Reading a minibinder interface, edit by edit

The starting design is an 87-residue minibinder that rests against diadenosine tetraphosphate hydrolase from Bacteroidota, using an acidic first helix and a stretch running from its third helix through its fourth.

Target sequence: MNWKDITYLKSGSEIQKQAFKCLNTLQIFDLLAAHSPILTGTIPIGISIDSSDLDIACNYMDADKFEKKIQSLFGEQKEFKIQQKEKNGYWVVIATFNFQNFPIELFGSLFPPTSQNSYRHMLIEHRILQLLGEDFKQQIIHLKQNGLKTEPAFAKLFQLDGDPFQQLLEMDDLTDTEILQQWNRS

Starting binder sequence: DDYDDDYDDDYDKSKMDFSGGEEDFELPSVEELREKYKEEIKKLSEKYGNVSDETLDYLLELIKKQVKKISSSEFLEILDNKIKKLQ

Predicted starting complex, target first:
């Protein structure tokens, strides 16, 4: 899957088609091309719920310059907020606003988007969904509709102990056979 | 979704500890960084066609400004990415 190209949304579910229209109208991927933007989260992998947002991972050279660029491009959008904050020893830039019925989050970091946890979680979650199919997917959606976050929902179905976000990243070290075996024992 | 799908503001605040209130971006000096990672920086510079000392010092200062605590592999990944972006 080429996650850097959002055209896969055009042939997806109704919410994915609406997401494509929203992002295309905003021109986010064109305007932020220098920042290697990737759409992450649950809408790309088909496990979103009604309250799901559009999460876009970006890379920047300088937090202050990135913040000013985002404010210049999107500062007039509905409910626009932007801030720099410290996460895990690094500054990041987070902007949020609303457009066409989607909450939108832009997350900027010194790391390439392919190294960011939002992308890494999406990849292992997608891999598990592909291996386990529709029944597993519906169980995830059910748990999320009842209030669990995505990574906790995966961890619950696999009966993982500890921090769900870290445990799910460690599952990427398993072979497909080992994931299937762990699911059958769960 | 603000609850599960990404690094949202509520999730991040609940996971940061009180020492995360240091706005202190204390990496060692650029000179110390260049000495500590001398061979790795040399390899990165050669990878991109021999990056000037002025450019390397600029990028190292930019990293120091934005990082408090970092592993060696994370530092080198950030540096690699910054050199690549200047290509």
């Amino acid at each position: 899957m080429n996650w850097k190209d959002i055209t896969y949304l055009k042939s997806g579910s109704e919410i994915q088609k609406q997401a494509f229209k929203c992002l295309n109208t905003l021109q986010i991927f064109d305007l932020l091309a220098a920042h290697s933007p990737i759409l992450t989260g649950t809408i790309p992998i088909g496990i979103s719920i009604d309250s799901s947002d559009l999460d876009i991972a970006c890379n920047y050279m300088d937090a202050d310059k990135f913040e000013k660029k985002i404010q210049s491009l999107f500062g007039e959008q509905k409910e626009f907020k932007i801030q720099q904050k410290e996460k895990n020893g690094y500054w990041v830039v987070i902007a949020t606003f609303n457009f066409q019925n989607f909450p939108i989050e832009l997350f900027g970091s010194l790391f390439p988007p392919t190294s960011q946890n939002s992308y890494r979680h999406m990849l292992i979650e997608h891999r598990i969904l592909q291996l386990l199919g529709e029944d597993f997917k519906q169980q995830i959606i059910h748990l999320k509709q009842n209030g669990l976050k995505t990574e906790p929902a995966f961890a619950k179905l696999f009966q993982l102990d500890g921090d769900p976000f870290q445990q799910l990243l460690e599952m990427d070290d398993l072979t497909d056979t080992e994931i299937l075996q762990q699911w059958n024992r769960s | 979704d603000d609850y599960d799908d990404d690094y949202d503001d509520d999730y991040d605040k609940s996971k940061m500890d009180f020492s995360g209130g240091e706005e202190d971006f204390e990496l060692p000096s650029v000179e110390e960084l260049r000495e500590k990672y001398k061979e790795e920086i040399k390899k990165l510079s050669e990878k991109y066609g021999n990056v000037s000392d002025e450019t390397l010092d600029y990028l190292l200062e930019l990293i120091k400004k934005q990082v408090k605590k970092i592993s060696s592999s994370e530092f080198l990944e950030i540096l690699d990415n910054k050199i690549k972006k200047l290509q």

In the binder's first helix, Asp9 and Asp12 form salt bridges with target Lys85, while Asp5 and Asp6 lie near acidic target residues. The binder loop from Val67 to Lys69 runs along target Gly89 and Tyr90, and the fourth helix covers target Met61, Leu110 and Phe111.

All structures and effects on binding here are computed predictions, not measurements. Each mutant is compared with the parent, the best design up to that point.

What do D5I, K13T and K68L do together? The mutant ranks far lower, and the parent stays. Binder Asp5 had hydrogen-bonded to target Thr42, and binder Lys68 had a salt bridge with target Glu86; hydrocarbon side chains can do neither. No reliable pose is predicted, however, so the cause remains uncertain.

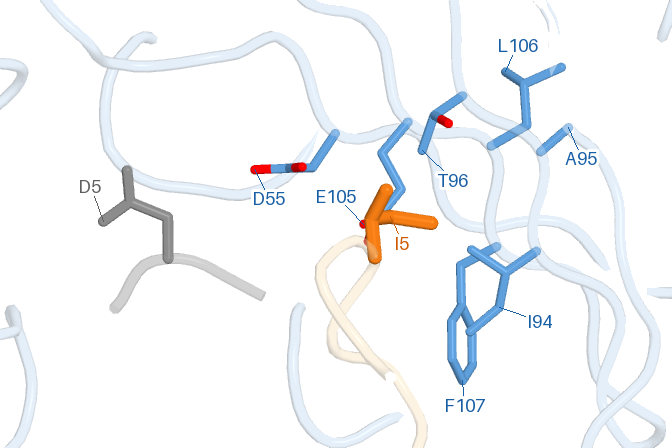
D5I is laid onto the parent's pose near target Asp55, Ile94 and Glu105, with the old side chain gray, the new one orange and target residues blue. Each close-up shows one of several predicted models, with close polar atoms joined by dashes; the text follows the consensus of the predictions, so the two can differ.

How does the loop edit D24K fare? It is predicted to improve binding and is carried forward. Binder Asp24 had no stable contact, whereas Lys24 hydrogen-bonds to the backbone of target Asn88. Lysine's reach and its ability to donate a hydrogen bond probably help tether the loop. The pose also shifts, bringing binder Phe18 against target Gln166, so the benefit may extend beyond the edited site.

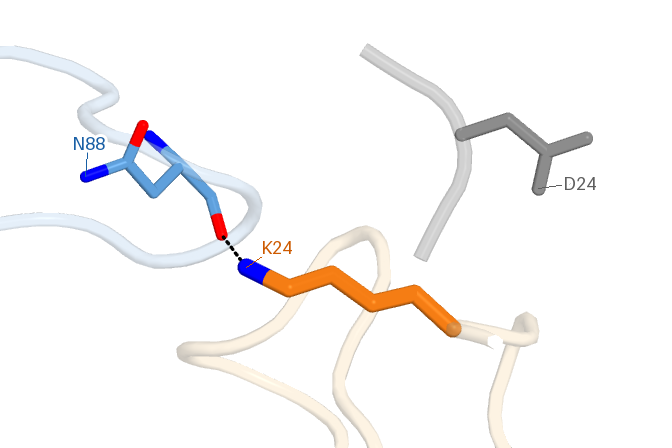
D24K is shown beside target Asn88, with the old binder laid onto the new pose.

What follows from F18M, E77A and I78K? Predicted binding is greatly impaired, and the edits are dropped. In the parent's fourth helix, Ile78 lies against target Leu110 and Phe111, and Glu77 hydrogen-bonds to target Ser115. Putting a charge on that hydrophobic patch while removing the neighbouring bond is plausibly costly, but the mutant cannot be placed with confidence, and F18M may contribute too.

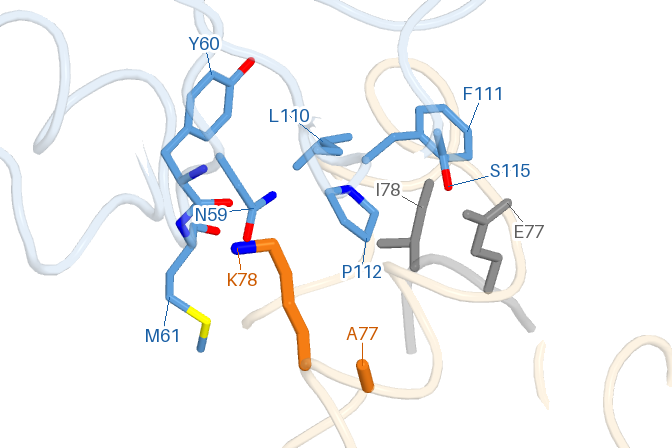
I78K and E77A are overlaid on the parent's pose near target Leu110, Phe111 and Ser115.

Where does a mutant with F18I, L62F and K68E rank? Far lower than the parent, with no dependable pose. Binder Lys68 had rested against target Glu86, so a glutamate there may be repelled. The other edits reshape side chains that touched target Gln166 and Asp62, and their effects cannot be separated.

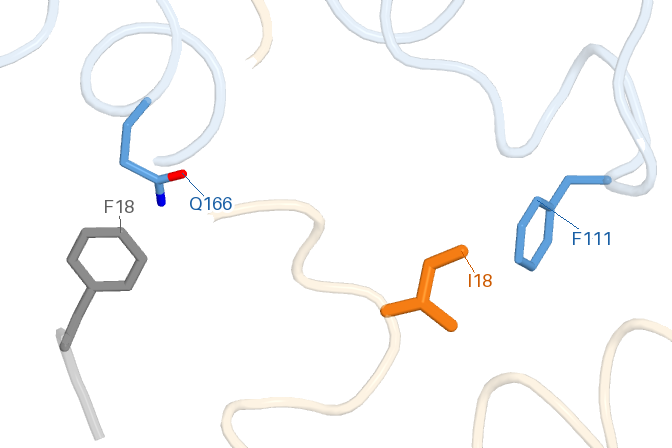
F18I is laid onto the parent's pose beside target Phe111 and Gln166.

What about D8E and K15A in the first helix, with Y58I in the third? This mutant ranks lower and is set aside. The salt bridge from binder Asp8 to target Lys85 disappears, although glutamate keeps the charge. Binder Ala15 gains a backbone hydrogen bond to target Tyr90, and binder position 58 makes no lasting contact either way. The pose shifts and binder Ile70 leaves target Tyr90, suggesting an unfavorable exchange of contacts overall.

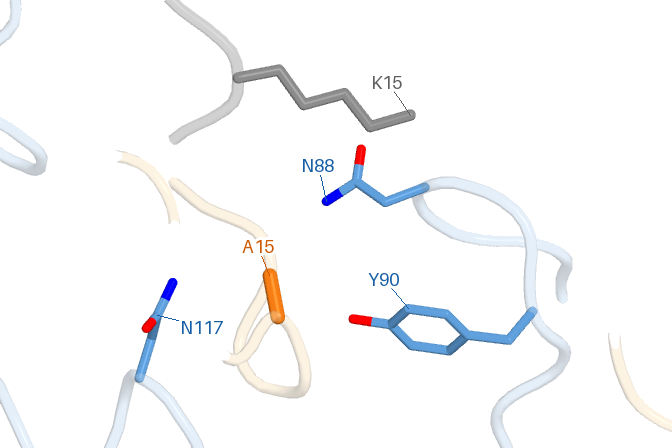
K15A appears with target Asn88, Tyr90 and Asn117, the old binder laid onto the new pose.

What happens with K24S alone? It is predicted to impair binding, so Lys24 stays. The hydrogen bond to the backbone of target Asn88 is lost and the pose moves. Serine can donate a hydrogen bond but is probably too short here, which fits the absence of contact with the original aspartate.

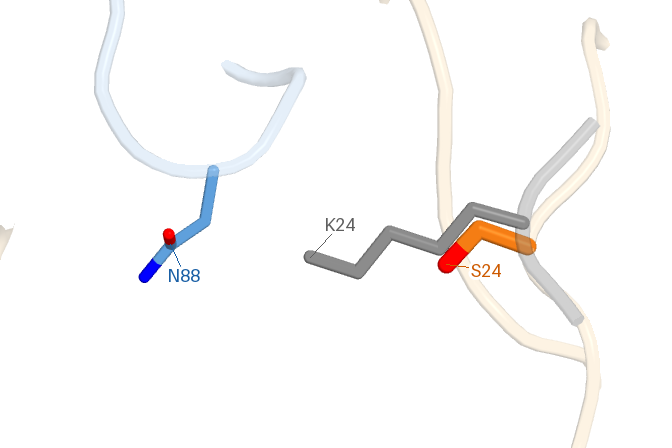
K24S is shown next to target Asn88.

How do Y3H, K24N and V67L compare with the parent? They rank far lower and yield no trustworthy pose. Binder Tyr3 had no regular partner, but the other edits replace the lysine that reaches target Asn88 and enlarge the valine lying against target Tyr90. Shortening binder residue 24 has already proved unfavorable; how much V67L adds is unknown.

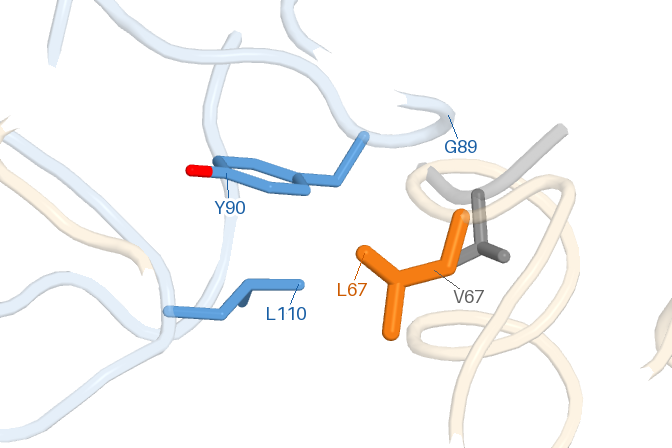
V67L is shown among target Gly89, Tyr90 and Leu110.

What is the effect of D6W, K13F and V67Q? The prediction is a large impairment of binding, and the parent is kept. Bulky aromatics replace first-helix residues that had little or no contact, and a polar amide replaces the binder valine against target Tyr90. Either change could unsettle the complex, but there is no reliable structure to decide between them.

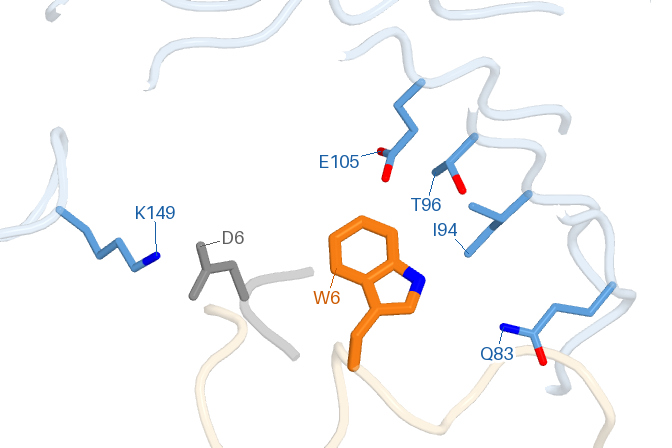
D6W is overlaid on the parent's pose near target Gln83, Ile94, Glu105 and Lys149.

What if acids become amides, through D8N, D10N and E74Q? The mutant ranks about the same and is not adopted. Binder Gln74 lies against target Phe111 as the glutamate did, while binder Asn8 gives up the salt bridge to target Lys85. These charges appear dispensable, although the shifted pose could conceal offsetting effects.

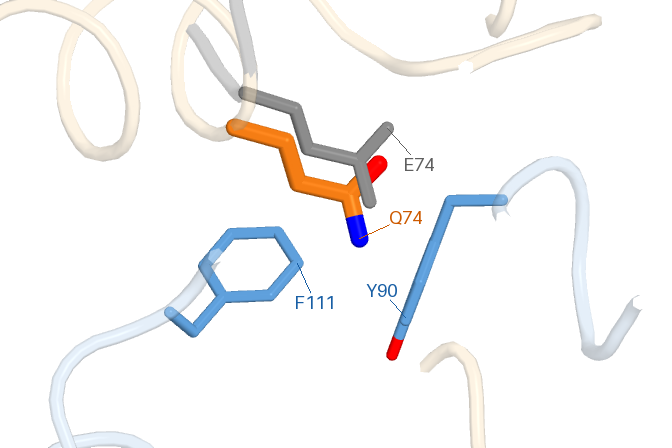
E74Q is shown with target Tyr90 and Phe111.

How does L62R, in the third helix, affect the design? It ranks lower, so leucine remains. Binder Leu62 simply touched target Asp62; arginine makes a salt bridge with it and a hydrogen bond to the backbone of target Met61. Nearby binder Gln66, however, loses its contact with target Asp62 and its hydrogen bonds to the backbone of target Ala63 and Trp91. The new charge pair seems to come at its neighbour's expense.

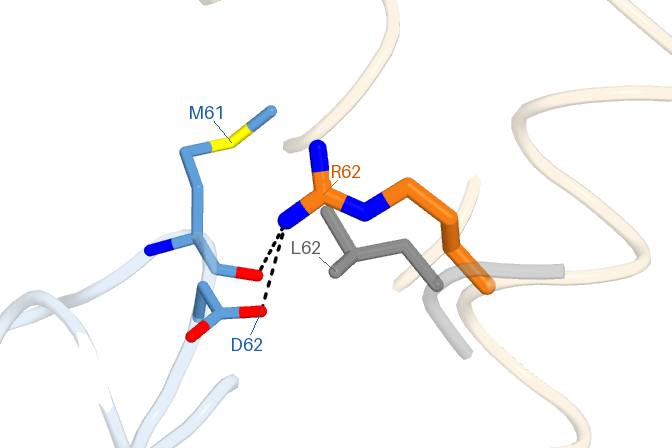
L62R is shown beside target Met61 and Asp62.

What does Y7W do in the first helix? Predicted binding is essentially unchanged, and the parent stands. Binder Tyr7 has no steady contact in this parent, while tryptophan leans on target Lys85, and binder Tyr11 now reaches target Glu105. Losses at binder Phe18 and Gln66 may cancel those gains.

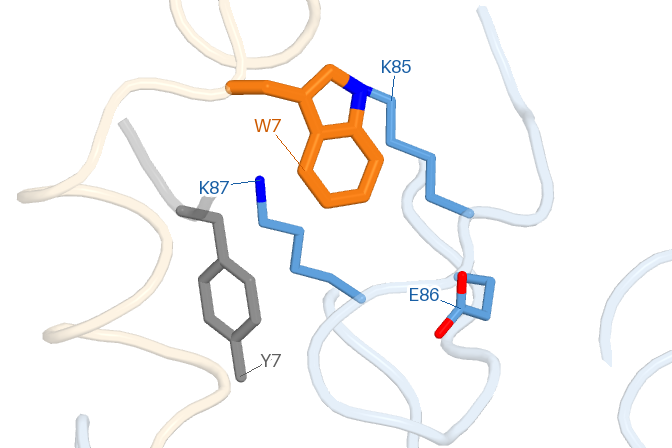
Y7W appears near target Lys85, Glu86 and Lys87, with the old binder laid onto the new pose.

And Y7T, D8W and D12L in the same helix? This mutant ranks far higher and becomes the parent. Binder Trp8 trades a salt bridge for packing against target Gln83, Lys85 and Ile94, and binder Leu12 meets target Lys87, where the aspartate had no stable contact. Binder Thr7 stays free, but binder Tyr11 settles against target Ile94 and hydrogen-bonds to target Glu105. The likely lesson is that these target strands welcome nonpolar side chains, since lysines offer hydrocarbon stems as well as charges. This mutant alone cannot show which edit matters most.

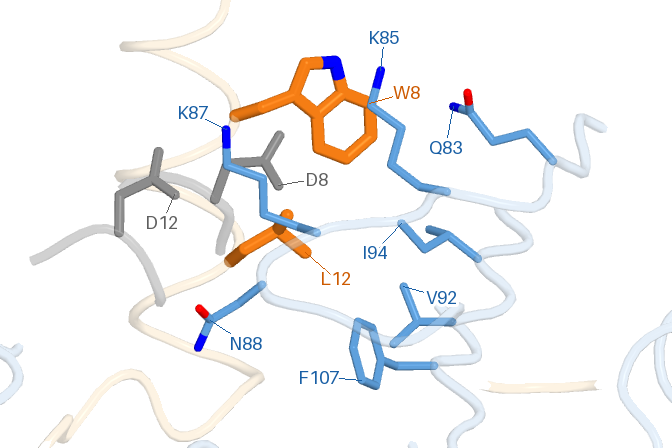
D8W and D12L are shown with target Gln83, Lys85, Lys87 and Ile94.

What comes of D9Q, Y11N and V67M? They are predicted to impair binding severely and are discarded. Binder Gln9 loses the aspartate's salt bridge to target Lys87, and binder Asn11 loses the tyrosine's contacts with target Ile94, Glu105 and Phe107. Binder Met67 keeps target Tyr90 and also reaches target Leu110 and Phe111. The first-helix losses are a plausible cause, though methionine may also strain its loop.

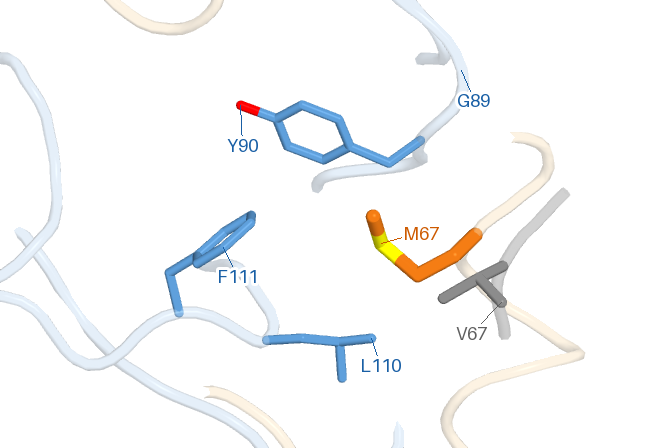
V67M is shown among target Gly89, Tyr90, Leu110 and Phe111.

What does the reversal W8D show? The ranking holds about level, and the parent keeps Trp8. Packing against target Gln83, Lys85 and Ile94 vanishes at this position, while binder Asp17 gains a backbone hydrogen bond to target Asn88. The earlier large gain therefore seems to depend little on tryptophan, pointing instead to D12L, Y7T or both.

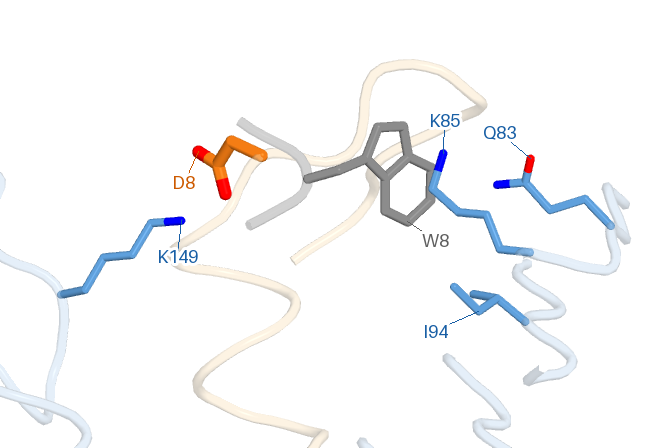
W8D is shown near target Gln83, Lys85 and Ile94.

How do T7Y, L12F and D17N fare together? They are predicted to improve binding, and all are carried forward. Where binder Leu12 touched target Lys87, phenylalanine spreads across target Lys85, Lys87 and Ile94. In the following binder loop, Asn17 replaces a salt bridge to target Arg120 with a hydrogen bond, and the restored binder Tyr7 has no steady partner. The broader ring is an appealing explanation, but its effect is not isolated.

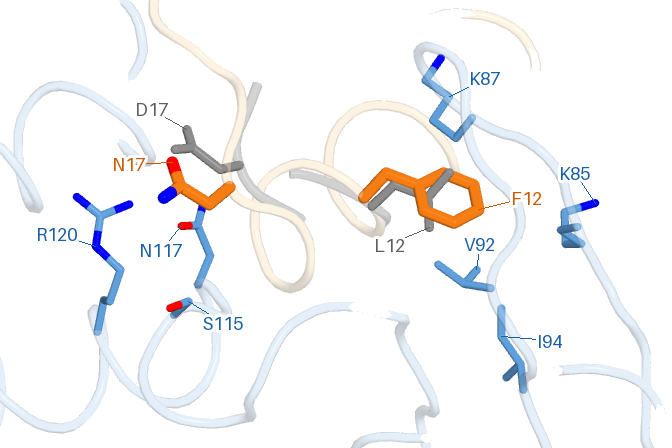
L12F and D17N are shown with target Lys85, Lys87, Ile94 and Arg120.

Where does L62Y place the design? Lower in the ranking, so it is not kept. Tyrosine extends the leucine's contact, packing against and hydrogen-bonding to target Met61 and Asp62. Elsewhere, binder Met16 leaves target Phe107, binder Asn17 leaves target Arg120, and that loop takes new partners. As with arginine, a larger polar side chain here seems to gain local bonds while disturbing others.

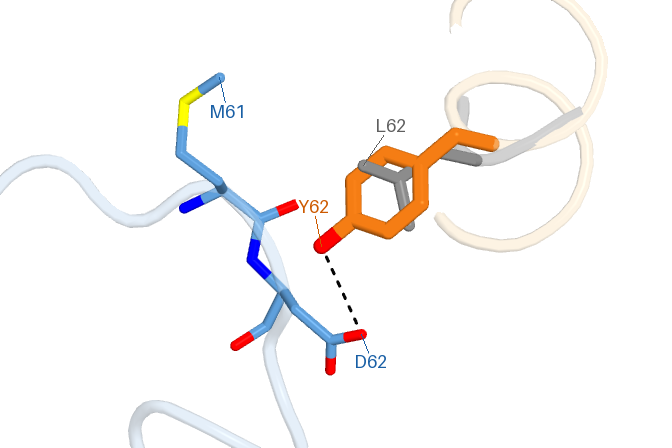
L62Y is shown beside target Met61 and Asp62.

And L62M? It ranks about even with the parent, which is retained. Methionine rests on target Met61 instead of target Asp62, suggesting that a moderately sized nonpolar side chain is sufficient. Binder Met16 loses target Phe107 here too, so that loss alone is unlikely to explain the tyrosine result.

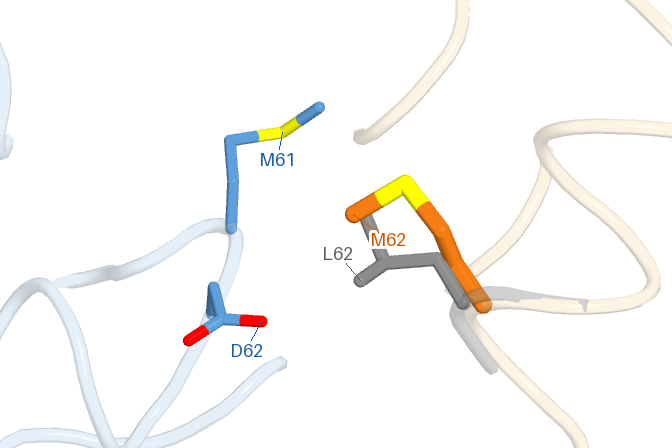
L62M is shown with target Met61 and Asp62.

The best design overall carries D8W, D12F, D17N and D24K relative to the start. It ranks far higher than the starting design, and its interface is predicted with confidence.

Final binder sequence: DDYDDDYWDDYFKSKMNFSGGEEKFELPSVEELREKYKEEIKKLSEKYGNVSDETLDYLLELIKKQVKKISSSEFLEILDNKIKKLQ

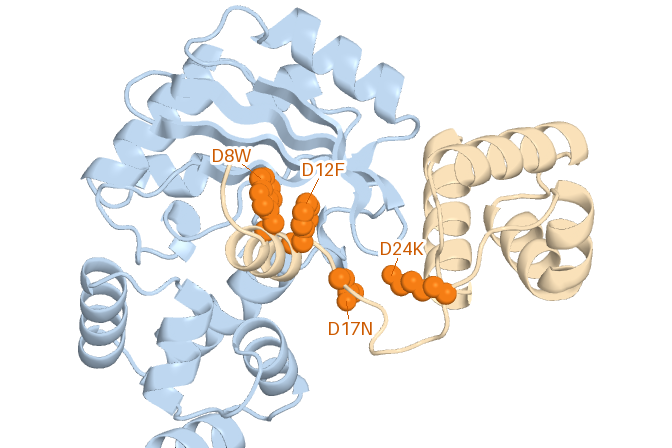
The final complex shows the target in pale blue and the binder in pale orange, with side chains that differ from the start as orange spheres.

The predictions favor a first helix that lays nonpolar side chains on the target strands around Lys85, Lys87, Ile94 and Phe107. That means leucine or phenylalanine at binder position 12 and tyrosine at 11, which also hydrogen-bonds to target Glu105, with binder Asp9 pairing with target Lys87. These preferences come from combined edits; binder positions 7 and 8 appear tolerant. Single edits support a long hydrogen-bond donor, lysine, at binder position 24, and leucine or methionine at 62.

The predictions also favor preserving binder Gln66 for its bonds to the target backbone, binder Val67 against target Tyr90, binder Lys68 beside target Glu86, and hydrophobic binder Ile78 on target Leu110 and Phe111. Every mutant altering binder position 67, 68 or 78 ranks far lower, though always alongside other edits. The changes to avoid are a short side chain at binder position 24, arginine or tyrosine at 62, and probably a charge at 78 or loss of the ring at 11.